Lecture notes: designing a small helical binder against a bacterial oxidoreductase subunit

The most distinctive feature of this site is a phenylalanine on a target helix, its ring exposed where a binder can cover it. A tyrosine follows it at the start of a loop, and around the pair lie leucines, isoleucine, an arginine and a histidine, with a stretch of small, polar loop residues at one edge. The surface therefore asks for greasy cover in most places and hydrogen bonds in a few. The target is subunit E of a bacterial NAD(P)H-dependent oxidoreductase, and the binder is a 67-residue minibinder. Structures and outcomes alike were computed by a model, not measured, so whether any of these proteins really binds is unknown.

Target sequence: MDIKKVEKIINDHDSEASSLIQIMLDIQKELHWLPPEAMDLVAEKLQVPMARIQHTATFYKAFSLVPKGRHEINLCVGTACHVRGATRVLEVLQNTTGLEPGETDPEMKFSLDTVNCLGCCALGPVMEIDEQHLGRLDTGSAVDLLKNYD

Starting binder sequence: SSERMEYYKFMFENLEHMGKKKKMSKKKREKFDSLAKEAKRLLKQSADPETYRKIKNTLMKMLKIVQ

Modelled complex:
Amino acid sequence: MDIKKVEKIINDHDSEASSLIQIMLDIQKELHWLPPEAMDLVAEKLQVPMARIQHTATFYKAFSLVPKGRHEINLCVGTACHVRGATRVLEVLQNTTGLEPGETDPEMKFSLDTVNCLGCCALGPVMEIDEQHLGRLDTGSAVDLLKNYD
Amino acid sequence: SSERMEYYKFMFENLEHMGKKKKMSKKKREKFDSLAKEAKRLLKQSADPETYRKIKNTLMKMLKIVQ
Repeated sequence: MDIKKVEKIINDHDSEASSLIQIMLDIQKELHWLPPEAMDLVAEKLQVPMARIQHTATFYKAFSLVPKGRHEINLCVGTACHVRGATRVLEVLQNTTGLEPGETDPEMKFSLDTVNCLGCCALGPVMEIDEQHLGRLDTGSAVDLLKNYD
Repeated sequence: SSERMEYYKFMFENLEHMGKKKKMSKKKREKFDSLAKEAKRLLKQSADPETYRKIKNTLMKMLKIVQ
């Protein structure tokens, strides 16, 4: 975690408690989550209790106090996608990423999960990476698509 | 319960501060200011669950405008 980036964000807002939400949004944008070390520094610099930071993080769903990968994979495993081979695509994604559903890569590249419907089951098997729908998956195309994410 | 109301007052102050710094369309500004009036009114009411729900919802709408 790059603490100098967190210090810059805090200083850009003059370390004001009235900027807490914006500071947390800027940190989340830069680091993709809210690391404990960063939140400790925010509490210290802004002179706000950690409980207030934690409450704010739970107030807004987009904030994450747990590690999230830079790229979130959501594979549809609903009935229509299952019939078209979503289970085999899931196995390949798990083998390629080393992740079970609900897990995040130790290097923070990918988070893998499953969902029951992405709204485009006619194009199944379908997954969403970073809010982009990628349909008509097979085991080969799923692996190749992951190569496009850094 | 007074801790929750104090937290919502803090959140409201944060959101007003963000709104003062944010460039917004006229439509967004009018909506934000209307929500801020409603939040301020609610923050003066009794600390009960229905009031907390209304405050939370109002503050969330303000946040979606300024984020």

The phenylalanine is the target's Phe59 and the tyrosine its Tyr60. The binder met them with helix 1 and helix 3, while helix 2 stayed away from the target. Each mutant below was built on the best design so far, called the reference.

The first mutant had isoleucine in place of Asn14 and asparagine in place of Lys56. Asn14, on helix 1, hydrogen-bonded to the backbone of the target's Ala17, Leu20 and Ile21, and Lys56, on helix 3, lay against Phe59. What the double change was predicted to do to binding was reduce it sharply, so the reference stayed. The model gave no trustworthy placement for the new side chains. Isoleucine cannot form side-chain hydrogen bonds, which may be part of the reason.

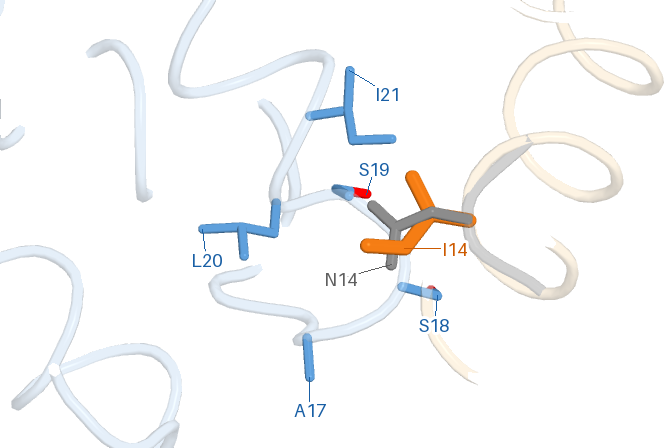
Close-up of isoleucine in place of the binder's Asn14, laid onto the earlier design's pose, with the old side chain gray, the new one orange and the target's Ala17, Ser18, Ser19, Leu20 and Ile21 blue. Throughout, dashed lines are the polar contacts of just the one model drawn; the description keeps to bonds found in a majority of the models.

The second mutant had tryptophan in place of Tyr7 and isoleucine in place of Phe10, both on helix 1. Tyr7 touched the target's Arg52 and His55 and hydrogen-bonded to Thr56; Phe10 covered Ala17, Leu20 and Arg52. In the modelled mutant, the interaction with the target was greatly weakened, and the reference was kept. No reliable new contacts could be read. Tryptophan is bulkier than tyrosine and isoleucine lacks an aromatic ring, so either change may have spoiled the fit.

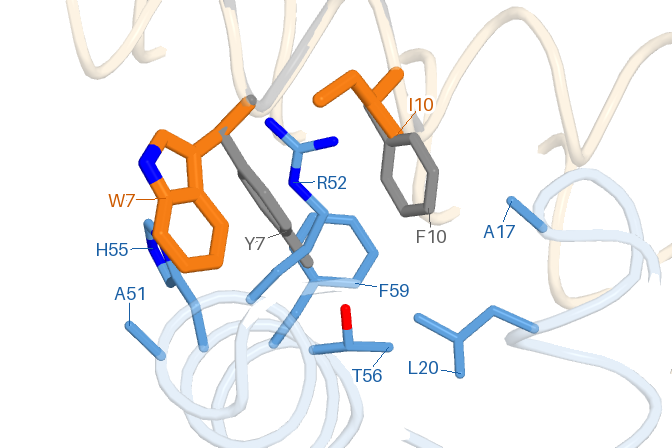
Close-up of tryptophan in place of Tyr7 and isoleucine in place of Phe10, laid onto the earlier design's pose, with the target's Ala17, Leu20, Ala51, Arg52, His55, Thr56 and Phe59.

The third mutant had glutamate in place of Lys31, phenylalanine in place of Leu63 and arginine in place of Gln67. Lys31, on helix 2, had no steady contact with the target. Leu63, on helix 3, lay against Phe59 and Tyr60, and Gln67, at the chain's end, hydrogen-bonded to Tyr60. The triple change likely made a looser binder than the reference, by a plain rather than a large margin in the predictions, and was dropped. The new contacts were too uncertain to describe. Arginine brought charge and bulk to the Tyr60 edge, a possible cause, but the three changes were not separated.

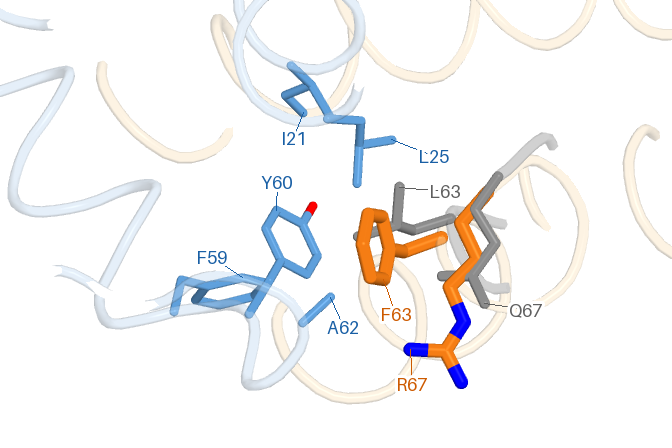
Close-up of phenylalanine in place of Leu63 and arginine in place of Gln67, with the target's Ile21, Leu25, Phe59, Tyr60 and Ala62.

The fourth mutant had aspartate in place of Asn14 and lysine in place of Leu59. Asn14 still held its backbone hydrogen bonds at the loop, and the binder's Leu59, on helix 3, rested on the target's Phe59. For this mutant we would expect binding to be far weaker than the reference's, which therefore stood. Again the model settled on no dependable pose. Both changes put a charge where an uncharged side chain had served, and that probably hurt.

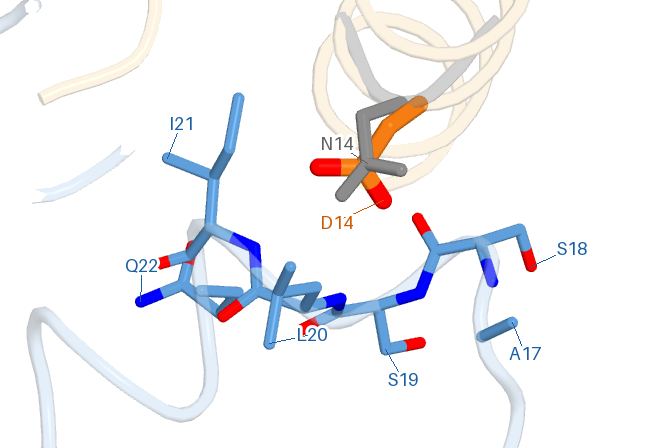
Close-up of aspartate in place of Asn14, laid onto the earlier design's pose, with the target's Ala17, Ser18, Ser19, Leu20, Ile21 and Gln22.

The fifth mutant had tyrosine in place of Phe10 and valine in place of Met18. Phe10 covered Ala17, Leu20 and Arg52; Met18, further along helix 1, touched Ile21 and Gln22. Predicted outcome: a large loss of affinity, with the reference unchanged. The altered side chains could not be placed with confidence. Tyrosine keeps the ring but adds a polar hydroxyl, which may suit this largely greasy spot poorly; valine is also smaller than methionine.

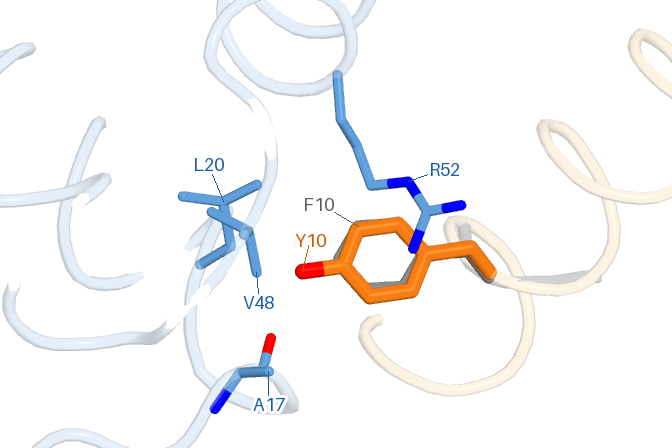
Close-up of tyrosine in place of Phe10, laid onto the earlier design's pose, with the target's Ala17, Leu20, Val48 and Arg52.

The sixth mutant had valine in place of Phe10 and phenylalanine in place of Leu63. The old residues covered Ala17, Leu20 and Arg52 at one end, and Phe59 and Tyr60 at the other. What the pair was predicted to do to binding was reduce it by a wide margin, and it was not carried forward. No new contact could be trusted. Valine is much smaller than phenylalanine and would probably leave part of the surface uncovered.

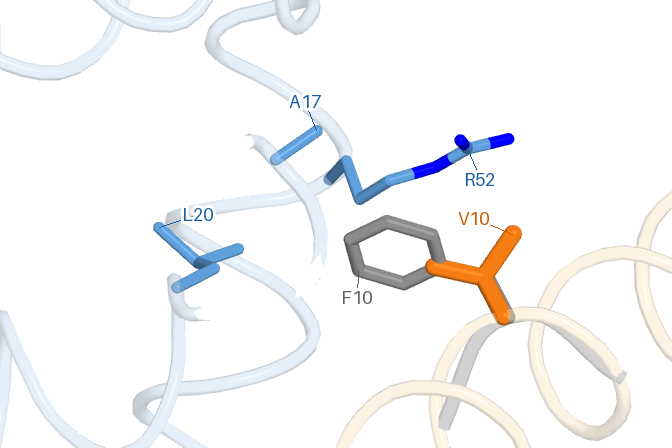
Close-up of valine in place of Phe10, laid onto the earlier design's pose, with the target's Ala17, Leu20 and Arg52.

The seventh mutant had proline in place of Phe10 and leucine in place of Met18, altering the same two helix 1 contacts as the fifth. In the prediction, the interaction with the target was severely weakened, and the reference remained. The binding pose was left unresolved. Proline tends to break or kink a helix, so the damage may have reached beyond one side chain.

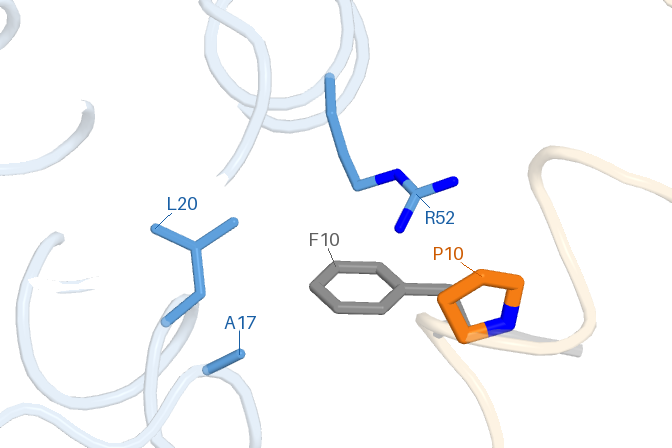
Close-up of proline in place of Phe10, laid onto the earlier design's pose, with the target's Ala17, Leu20 and Arg52.

The eighth mutant had tryptophan in place of Tyr7, lysine in place of Leu59 and glutamate in place of Gln67. These residues met, in turn, the Arg52, His55 and Thr56 patch, the target's Phe59, and Tyr60. The triple change likely made a much looser binder than the reference, according to the model, and was set aside. Its contacts remained unclear. Lysine's charge against a greasy ring is one plausible cause among three.

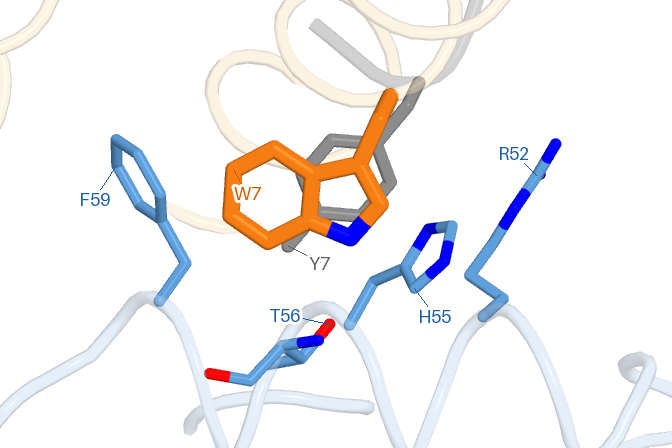
Close-up of tryptophan in place of Tyr7, with the target's Arg52, His55, Thr56 and Phe59.

The ninth mutant had leucine in place of Tyr7 and asparagine in place of His17. Tyr7 held its contacts with Arg52, His55 and Thr56, while His17 touched Ser18 and Ser19 and hydrogen-bonded to Ser19. For this mutant we would expect binding to be stronger than the reference's, by a plain margin, and it became the new reference. Leu7 touched only His55. Asn17 kept the hydrogen bond to Ser19 and added one to the backbone of Ser18. Tyr8 gained Phe59, while Leu15 lost Ile21 and Leu63 lost Phe59. The added hydrogen bond may have helped, but the two changes were not separated.

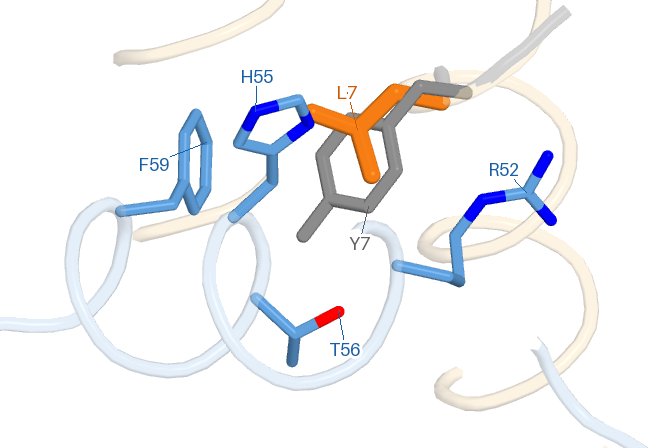
Close-up of leucine in place of Tyr7, with the target's Arg52, His55, Thr56 and Phe59.

The tenth mutant, built on that new reference, had phenylalanine in place of Met11, glutamine in place of Asn14 and glutamate in place of Lys56. Met11 touched Ile21 and Phe59, Asn14 hydrogen-bonded to the loop backbone, and Lys56 lay on Phe59. Predicted outcome: a large loss of affinity, so the reference held. The model offered no firm view of the new interface. Glutamine carries the same amide as asparagine on a longer chain, so size may matter at position 14.

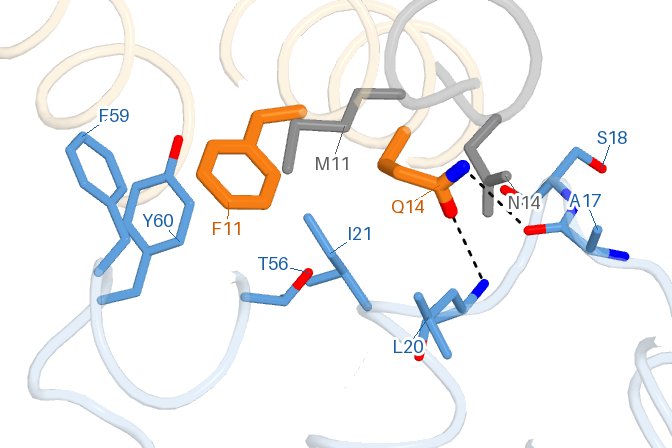
Close-up of glutamine in place of Asn14 and phenylalanine in place of Met11, with the target's Ala17, Ser18, Leu20, Ile21, Thr56, Phe59 and Tyr60.

The eleventh mutant had methionine in place of Phe10 and phenylalanine in place of the binder's Leu59. Phe10 covered Ala17, Leu20 and Arg52, and Leu59 rested on the target's Phe59. What this pair was predicted to do to binding was reduce it heavily, and the reference was retained. The new side chains had no dependable position. Methionine is greasy but not aromatic, so greasiness alone may not be enough at position 10.

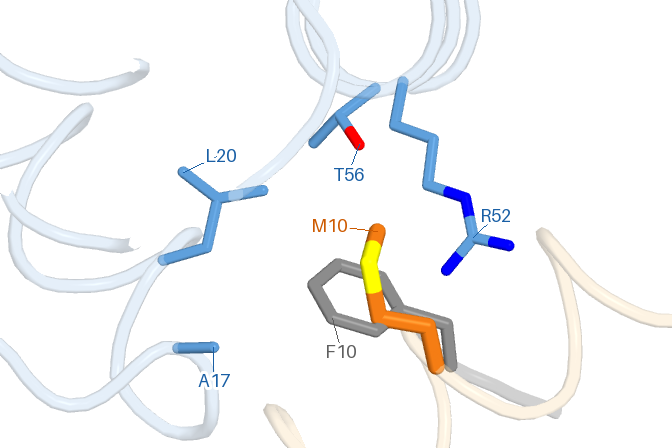
Close-up of methionine in place of Phe10, with the target's Ala17, Leu20, Arg52 and Thr56.

The twelfth mutant had glutamine in place of Phe10 and isoleucine in place of Met11. Phe10 made its usual contacts, and Met11 touched Ile21 and Phe59. In the modelled mutant, the interaction with the target was very much weakened, and neither change was kept. The contacts could not be resolved. Glutamine is polar and has no ring, a likely poor match for the surface Phe10 covered.

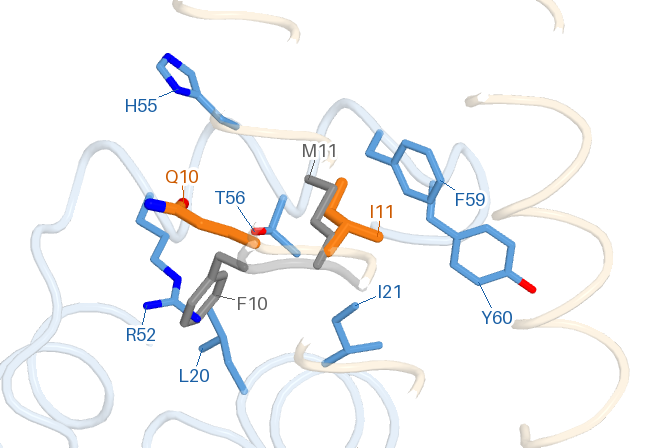
Close-up of isoleucine in place of Met11 and glutamine in place of Phe10, with the target's Leu20, Ile21, Arg52, His55, Thr56, Phe59 and Tyr60.

The thirteenth mutant had isoleucine in place of Met11 and arginine in place of Lys20. Met11 touched Ile21 and Phe59; Lys20, near the end of helix 1, had no steady contact with the target. The double change likely made a much tighter binder than the reference, as predicted, and became the new reference. Ile11 kept Phe59 but lost Ile21, and Arg20 touched nothing steadily. The contacts do not explain so large a gain.

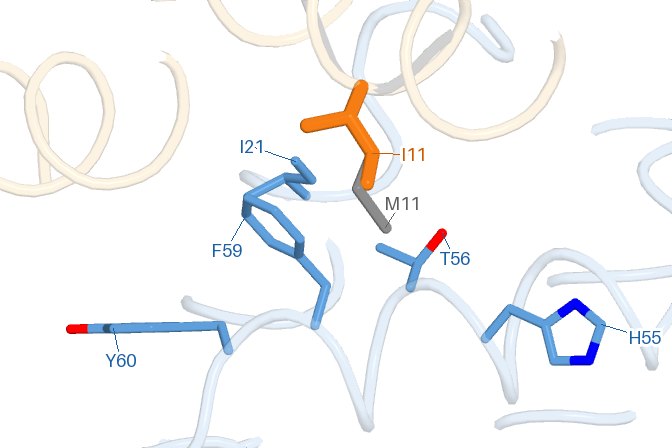
Close-up of isoleucine in place of Met11, with the target's Ile21, His55, Thr56, Phe59 and Tyr60.

The fourteenth mutant had arginine in place of Lys9 and lysine in place of Ser34, neither of which had a steady contact with the target. For this mutant we would expect binding to be on par with the reference's, so the reference was left as it was. The new residues made no steady contact either, which fits the flat result.

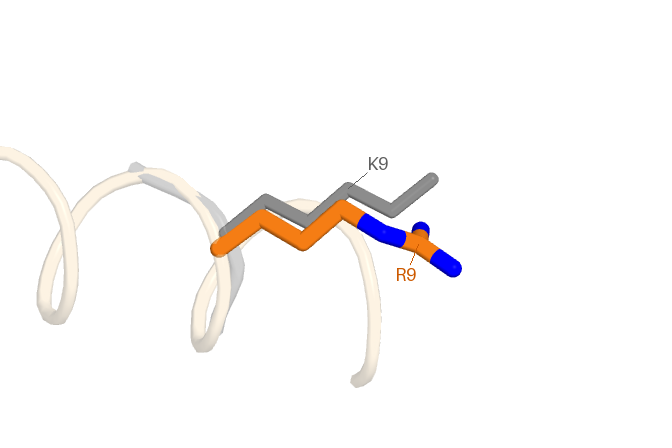
Close-up of arginine in place of Lys9, with no target residue close enough to be drawn.

The fifteenth mutant had phenylalanine in place of Tyr8, isoleucine in place of Thr58 and phenylalanine in place of Leu63. Tyr8 lay on Phe59, Thr58 had no steady contact, and Leu63 touched only Tyr60. Predicted outcome: a plain gain of affinity, and the triple change became the new reference. Phe8 stayed on Phe59, and Ile58 remained without a steady contact. Phe63 reached Ile21, Leu25, Tyr60 and Ala62. Ile11 also gained Tyr60, and the backbone of the binder's Leu59 hydrogen-bonded to Tyr60, while Gln67 lost its hydrogen bond there. The larger greasy side chain at 63 probably helped, though it was not tested alone.

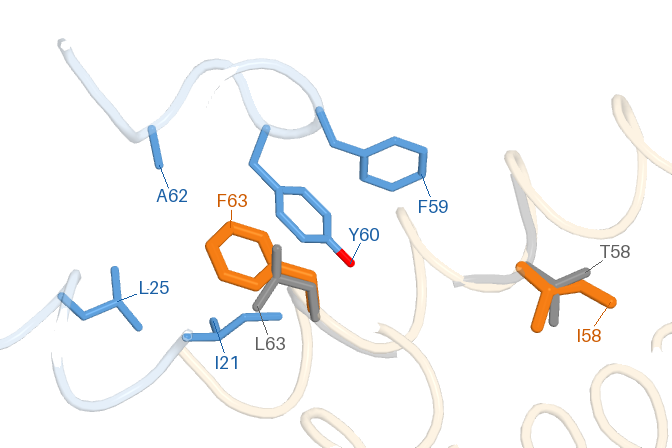
Close-up of phenylalanine in place of Leu63 and isoleucine in place of Thr58, with the target's Ile21, Leu25, Phe59, Tyr60 and Ala62.

The sixteenth mutant had tyrosine in place of Phe10 and arginine in place of Phe63. Phe10 now covered Val48 as well as Ala17, Leu20 and Arg52, and Phe63 held the four contacts just described. What this pair was predicted to do to binding was reduce it drastically, so the reference stood. No new contacts could be assigned. Arginine's charge would probably sit badly among the greasy neighbors of Phe63.

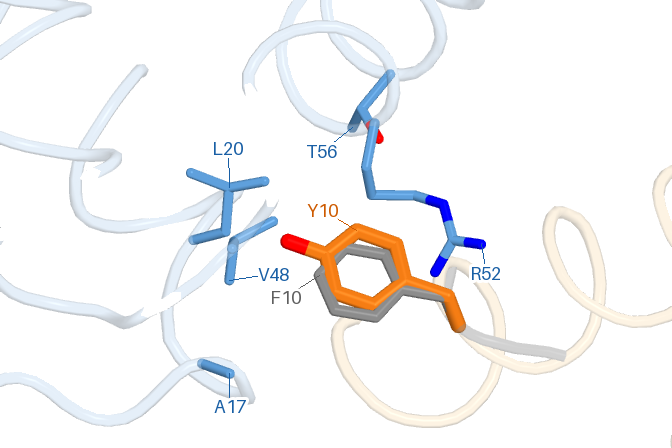
Close-up of tyrosine in place of Phe10, laid onto the earlier design's pose, with the target's Ala17, Leu20, Val48, Arg52 and Thr56.

The best design overall was therefore the fifteenth mutant, predicted to bind far more strongly than the starting design.

Final binder sequence: SSERMELFKFIFENLENMGRKKKMSKKKREKFDSLAKEAKRLLKQSADPETYRKIKNILMKMFKIVQ

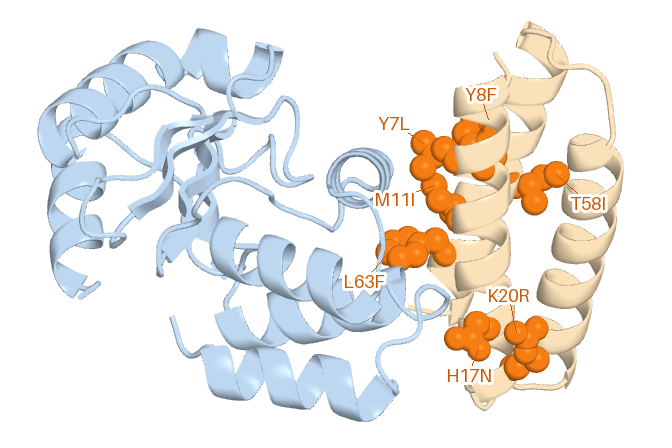
The whole final complex, with the target pale blue, the binder pale orange and the side chains that differ from the start shown as orange spheres.

What does this target want from a binder? The predictions favor a greasy face on helices 1 and 3 that covers Phe59 and Tyr60, with an amide-bearing edge beside the target's Ala17 to Ile21 stretch. Position 10 should stay phenylalanine: tyrosine, isoleucine, valine, proline, methionine and glutamine all came with large predicted losses, though always alongside another change. Position 14 should stay asparagine, since isoleucine, aspartate and glutamine fared badly under the same caveat. Asparagine at 17 and leucine at 7 are favored as a pair, while tryptophan at 7 appeared only in losing combinations. Isoleucine at 11 and phenylalanine at 63 depend on company: each appeared in both losing and winning combinations. Leucine at 59 is the safer choice, as lysine and phenylalanine there both accompanied large losses. Avoid placing charge at 14, 59 or 63, and expect little from swaps at positions such as 9 and 34 that do not touch the target.